Interviewer: The target is a universal stress protein family protein from Geodermatophilaceae: MTSPPTTPPVVVGYVPNAQGRAALQHGIAEARLRGTGVLVANSAGSDGFADAKRIGEEDDAELQRELAASGVPFEVRRLGSQRSPSEHLVDLAEEVGAPLLVIGLRQRSLVGKLIMGSNAQRILLDATVPVLAVKAS

The starting nanobody is: EVQLQESGGGLVQAGGSLRLSCAASGSISSFSRMGWYRQAPGKQREVVAVILLLGWTNYVDSVKGRFTISRDNAKNTVYLQMNSLKPEDTAVYYCNVEPRDYIGDEEWGKGTLVTVSS

In silico complex, binder last:
Amino acid sequence: MTSPPTTPPVVVGYVPNAQGRAALQHGIAEARLRGTGVLVANSAGSDGFADAKRIGEEDDAELQRELAASGVPFEVRRLGSQRSPSEHLVDLAEEVGAPLLVIGLRQRSLVGKLIMGSNAQRILLDATVPVLAVKAS
Amino acid sequence: EVQLQESGGGLVQAGGSLRLSCAASGSISSFSRMGWYRQAPGKQREVVAVILLLGWTNYVDSVKGRFTISRDNAKNTVYLQMNSLKPEDTAVYYCNVEPRDYIGDEEWGKGTLVTVSS
Repeated sequence: MTSPPTTPPVVVGYVPNAQGRAALQHGIAEARLRGTGVLVANSAGSDGFADAKRIGEEDDAELQRELAASGVPFEVRRLGSQRSPSEHLVDLAEEVGAPLLVIGLRQRSLVGKLIMGSNAQRILLDATVPVLAVKAS
Repeated sequence: EVQLQESGGGLVQAGGSLRLSCAASGSISSFSRMGWYRQAPGKQREVVAVILLLGWTNYVDSVKGRFTISRDNAKNTVYLQMNSLKPEDTAVYYCNVEPRDYIGDEEWGKGTLVTVSS
């Protein structure tokens, strides 16, 4: 008999890029500290295109291998194309009672200020759970 | 395509118990989230309980300790055991499922009425 920990999972907003992988790594680490697992919201290949399945399958397989190697319990959830990723992620974290939502930030600035993408801004403004925003290392 | 069949609603006195069931059938055989939601007359639909594929659960505060959600993945069925029922639990209860391998579309049942009399 295997059951997940009673503590709700850490939710990770994942995209297959450097900041998404950083968010995943930090989410796994937080799950270990909290004695729980991760619920990974995978938006790879979910840009609203009908044939994104094939591209998403390759990215999903890589994600699955990484999660399996992590040793924490995990579940992957694909985000639907009909809702914005930020809205879906915020709702998911609240619905499952996540203790933490982890997202990646793309830091860009030639003028010395941090410019966040619209999804990251929306998540920080709308989230009802604590948010950990991480940069690529 | 998914068809949801809710059962187990009815009239019960305060302090009583009911067990709701929702069986999913059709071409989709695997679900990530399953859950129960309710809507009282004149109110918005609210989440009651959700359960994830691996068994993580979450409940609205007003039912914690009284309601228990469970699922049988082999039967694609989600249950809600409702104990210590109160008149404020009176509502139409809806089953909701989200397919594991299908992007975008959750599915809703037609609802089953639970009435708790004082």

How does it sit?

Designer: Numbering each chain sequentially, the binder's CDR2 meets the target's proline-rich N-terminal loop, Glu75 on a strand, and Glu95 and Val96 on a helix. CDR1 and CDR3 reach target Arg77. All these structures and binding effects are computed, not measured.

Interviewer: Binder Leu53 makes a backbone hydrogen bond to target Glu75. Would L53P hurt the grip?

Designer: Yes, predicted binding weakens, and no reliable pose emerges. Proline has no backbone NH to donate, which probably costs that bond.

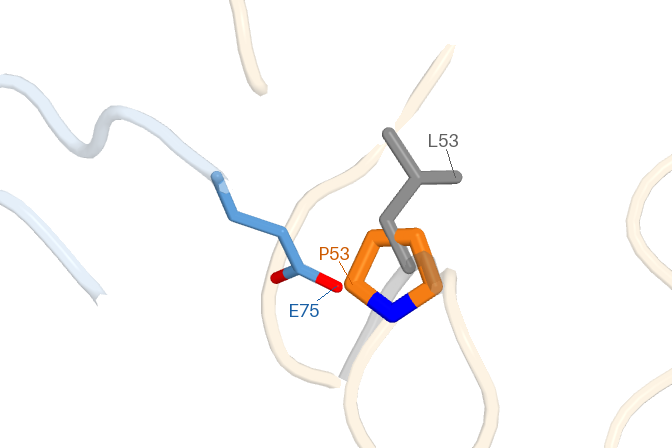
L53P beside target Glu75, with the old side chain gray, the new one orange and target residues blue. Dashes in these pictures mark polar contacts in a single prediction; a bond that most other predictions lack is treated as absent in the text.

Interviewer: Binder Leu54 grazes target Pro4, Phe74 and Glu75, while Gly104 has no steady contact. Does L54R with G104A retain less affinity?

Designer: Less, by prediction. The placement becomes uncertain, and neither change can be blamed individually.

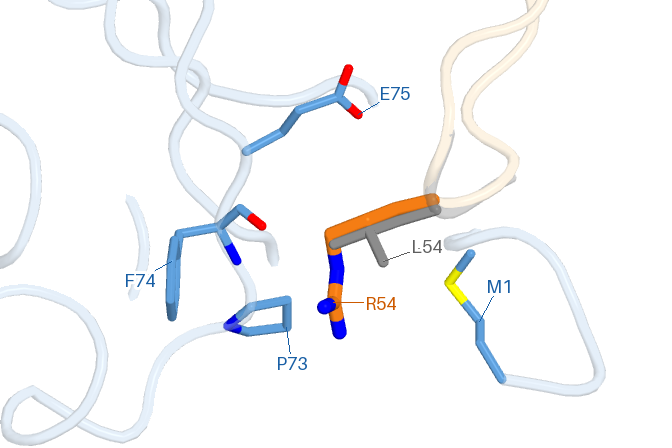
L54R with target Pro73, Phe74 and Glu75.

Interviewer: Back at Leu53 and its bond to target Glu75, does L53V reduce affinity?

Designer: Predicted affinity stays about the same, so we keep leucine. Valine preserves the backbone bond and packs against Glu75, suggesting that the main chain matters more than leucine's exact shape.

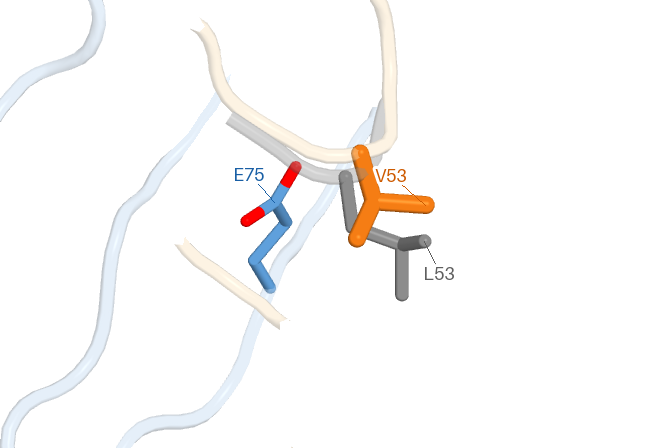
L53V with target Glu75.

Interviewer: Binder Asn58 hydrogen-bonds to target Glu95's backbone and rests on Val96. Binder Glu98 forms a salt bridge with target Arg77. What do you predict for N58L with E98D?

Designer: Probably much weaker engagement, without a dependable pose. Leucine's side chain cannot hydrogen-bond, and aspartate has less reach than glutamate. Either could be responsible.

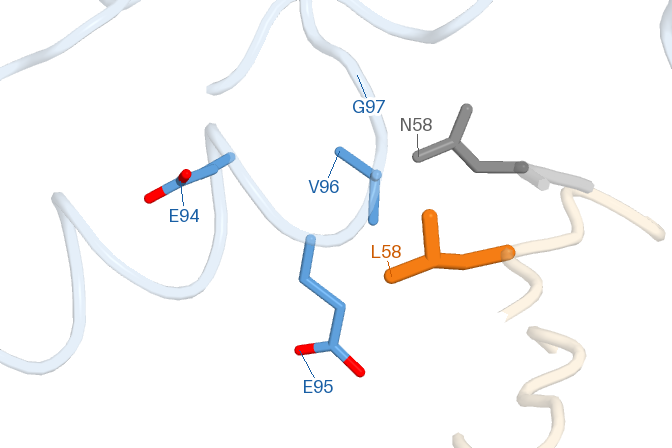
N58L with target Glu95 and Val96.

Interviewer: Binder Ser32 hydrogen-bonds to target Arg77. Say we combine S32T with N58Y, at the Glu95 backbone contact. Gain, loss or no real change?

Designer: A large predicted loss, and the binder finds no convincing position. Threonine keeps a hydroxyl, whereas tyrosine adds a bulky ring, but this step cannot separate their effects.

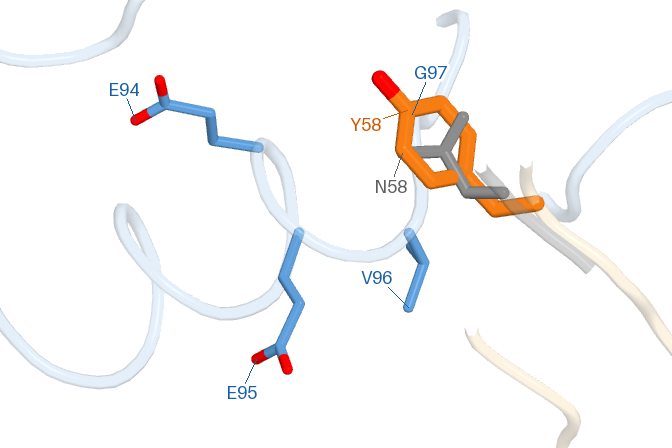
N58Y with target Glu94, Glu95, Val96 and Gly97.

Interviewer: Binder Leu52 lies against target Val96. Which way would L52I move binding?

Designer: Downward in the prediction, leaving the pose unresolved. Isoleucine is similarly hydrophobic but branches nearer the backbone, so shape probably matters here.

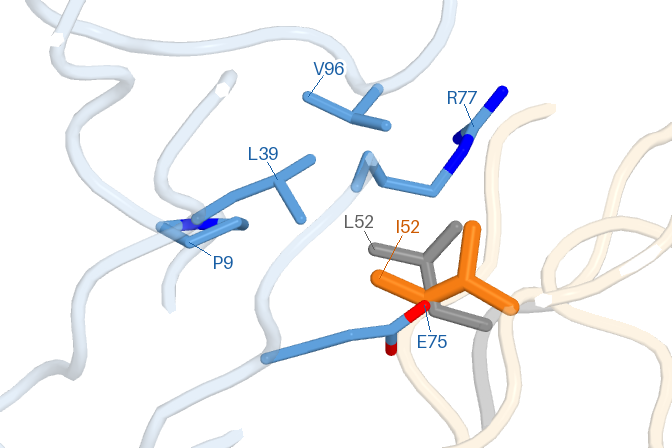
L52I with target Pro9, Leu39 and Val96.

Interviewer: Would N58Y alone, where asparagine meets target Glu95 and Val96, hurt the grip?

Designer: Yes, predicted binding falls sharply, with no trustworthy pose, even without S32T. Together with the leucine variant, this suggests the site needs a compact side chain that can donate a hydrogen bond.

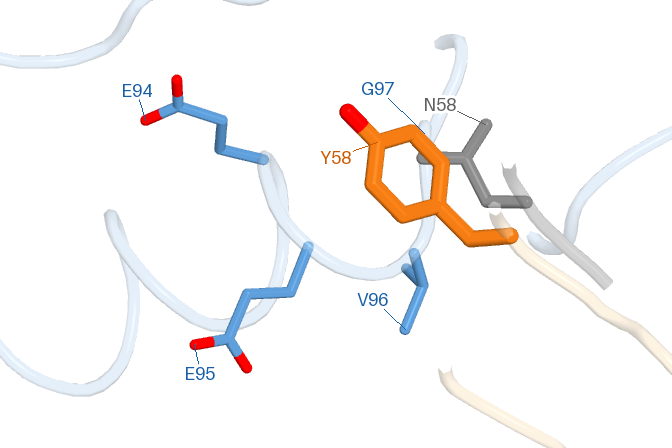
N58Y alone, near target Glu95 and Val96.

Interviewer: Binder Leu53 bonds to target Glu75, and Leu54 brushes it. Does L53E with L54I retain less affinity?

Designer: Far less is expected, and no clear pose forms. A new negative charge beside Glu75 may be repelled, though isoleucine could contribute too.

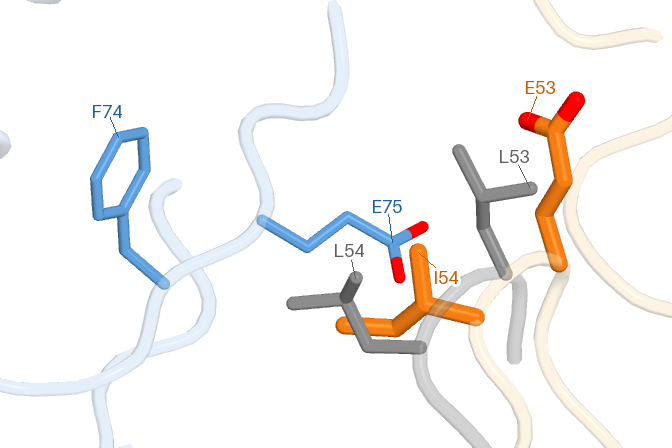
L53E and L54I with target Phe74 and Glu75.

Interviewer: Glu106, in the binder's CDR3, has no lasting target contact. Does E106R reduce affinity?

Designer: No, it raises predicted affinity, and this becomes the working design. Arg106 forms a salt bridge with target Glu95, and binder Tyr37 now packs against that glutamate. Replacing a negative charge with a positive one near Glu95 likely explains the gain.

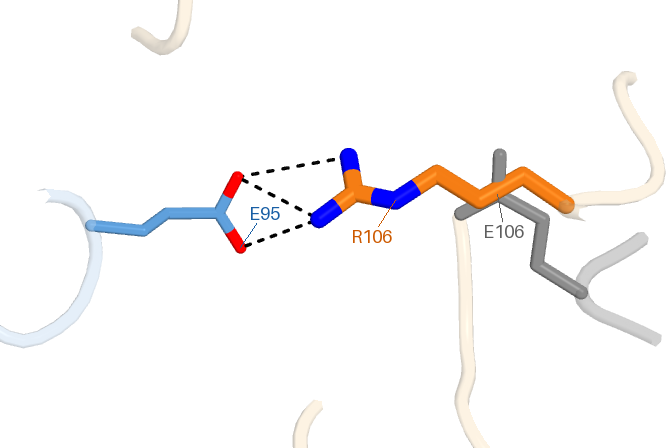
E106R with target Glu95.

Interviewer: On that background, what do you predict for L53P, at the bond to target Glu75, with G55N, where glycine just skims target Pro4?

Designer: Probably much weaker engagement. Pro53 packs against Glu75, but binder positions 53 and 54 both lose their backbone bonds to it, and Asn55 finds no steady partner. Binder Arg100 gains a salt bridge to Glu75, apparently too little to compensate.

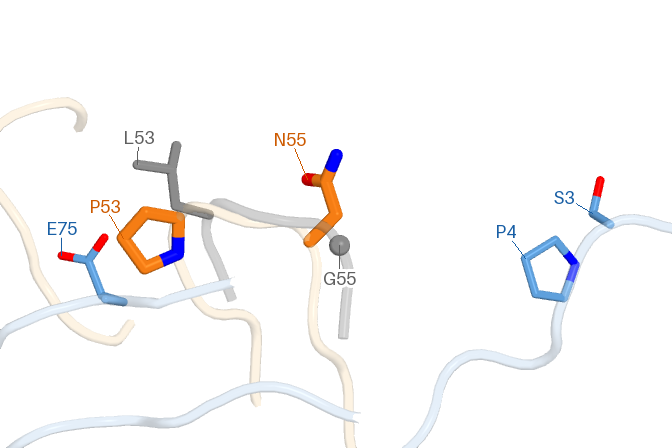
L53P and G55N with target Ser3, Pro4 and Glu75.

Interviewer: Binder Tyr102 lightly touches target Arg77 and Arg78. Say we pair Y102N with L53P at the Glu75 bond. Gain, loss or neither?

Designer: A predicted loss. Pro53 again trades its hydrogen bond for packing, and Asn102 holds no stable contact. Proline is the likelier cause, since it scores poorly alone.

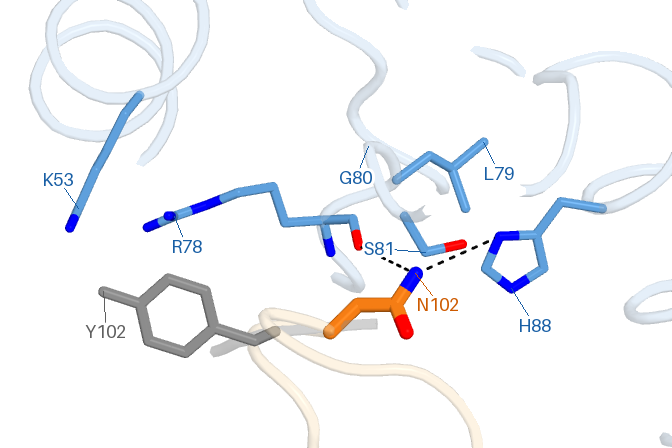
Y102N with target Arg78, Leu79 and Gly80.

Interviewer: Binder Trp56 covers target Pro8, Pro9, Gly37 and Pro73, and hydrogen-bonds to Thr7's backbone. Which way would W56F move binding?

Designer: Downward, as modelled. Phenylalanine packs along target Pro5, Thr7, Pro8 and Pro9, but loses Gly37, Pro73 and the hydrogen bond. Aromatic rings suit prolines, and tryptophan's larger ring and NH probably make it the better match.

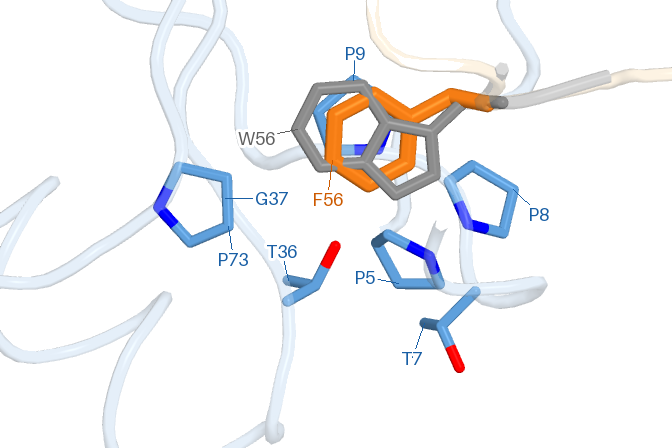
W56F with target Thr7, Pro8, Pro9, Gly37 and Pro73.

Interviewer: Binder Val50 sits against target Glu95. Would V50F hurt the grip?

Designer: Yes, predicted binding drops steeply, and the complex has no credible arrangement. The ring may crowd the polar contacts around Glu95.

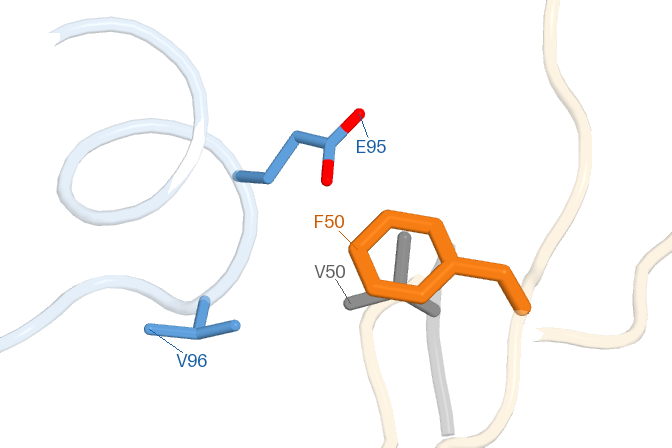
V50F with target Glu95 and Val96.

Interviewer: Binder Asp101 makes only glancing contact with target Arg78. Does D101N retain less affinity?

Designer: It is expected to retain about the same, so the working design stands. Asn101 gains a main-chain hydrogen bond with Arg78's backbone, but that brings no clear predicted benefit.

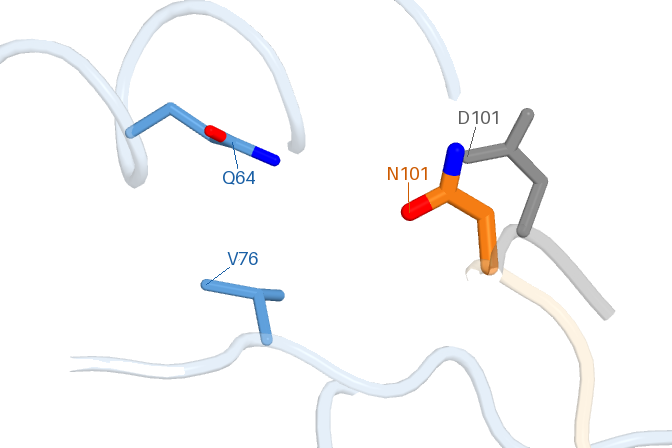
D101N with target Gln64 and Val76.

Interviewer: Both Asp101 and Tyr102 skirt target Arg78. Does D101G with Y102N reduce affinity?

Designer: No, predicted affinity rises, and both changes join the working design. Gly101 bonds backbone to backbone with Arg78, Asn102 packs against it, and binder Ile103 reaches target Ala41. Asn101 makes that backbone bond too, so the bond alone is an unlikely explanation. A more flexible, less bulky loop may settle better along the strand, but the credit belongs to the pair.

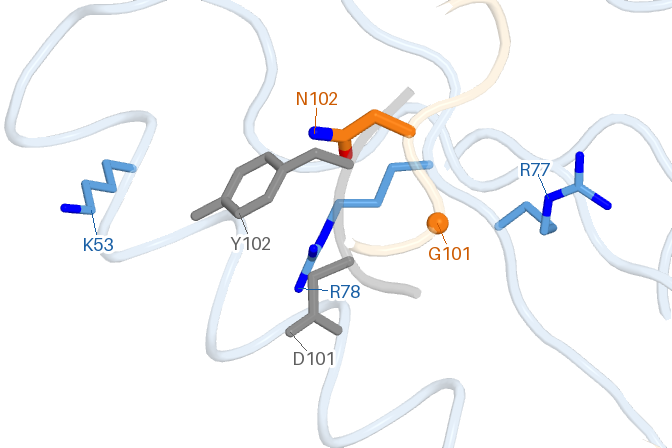
D101G and Y102N with target Arg77 and Arg78.

Interviewer: Binder Ser29 has no regular target contact, and Leu53 still bonds to target Glu75. What do you predict for S29F with L53P?

Designer: Probably weaker engagement, so neither is kept. Phe29 finds no steady partner, and Pro53 packs against Glu75 without the hydrogen bond, which is again the likely cost.

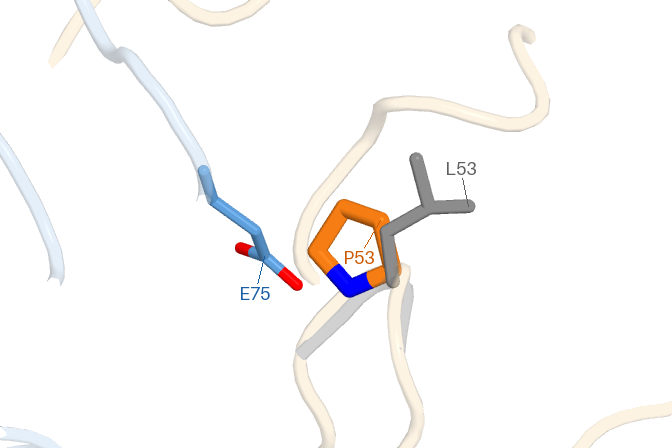
L53P with target Glu75.

Interviewer: Which design comes out best?

Designer: The one carrying D101G, Y102N and E106R. Its predicted binding is far better than the starting design's, with moderate confidence in the interface. Its sequence is: EVQLQESGGGLVQAGGSLRLSCAASGSISSFSRMGWYRQAPGKQREVVAVILLLGWTNYVDSVKGRFTISRDNAKNTVYLQMNSLKPEDTAVYYCNVEPRGNIGDREWGKGTLVTVSS

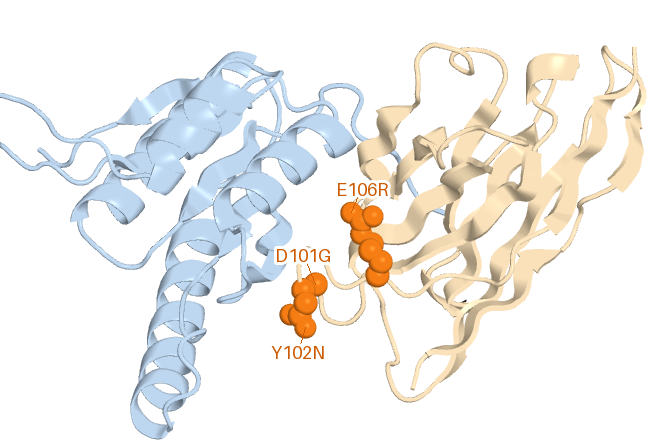
The final complex, with the target pale blue, the binder pale orange and the changed side chains as orange spheres.

Interviewer: What does this target want from a binder?

Designer: The predictions favor a large aromatic hydrogen-bond donor, Trp56, on the target's prolines, and Leu52 against target Val96. Binder positions 53 and 54 should keep their backbone bonds to target Glu75, with leucine or valine at 53.

Around target Glu95, they favor positive charge from binder Arg33 and Arg106, hydrogen bonds from Tyr37 and Asn58, and a small Val50. Binder Glu98 pairs with target Arg77, while Gly101, Asn102 and Ile103 lie along target Arg78, with Ile103 also reaching Ala41, Leu79 and His88.

In the binder, they disfavor proline at 53, bulky rings at 50 or 58, isoleucine at 52, a smaller ring at 56 and, more tentatively, negative charge next to target Glu75.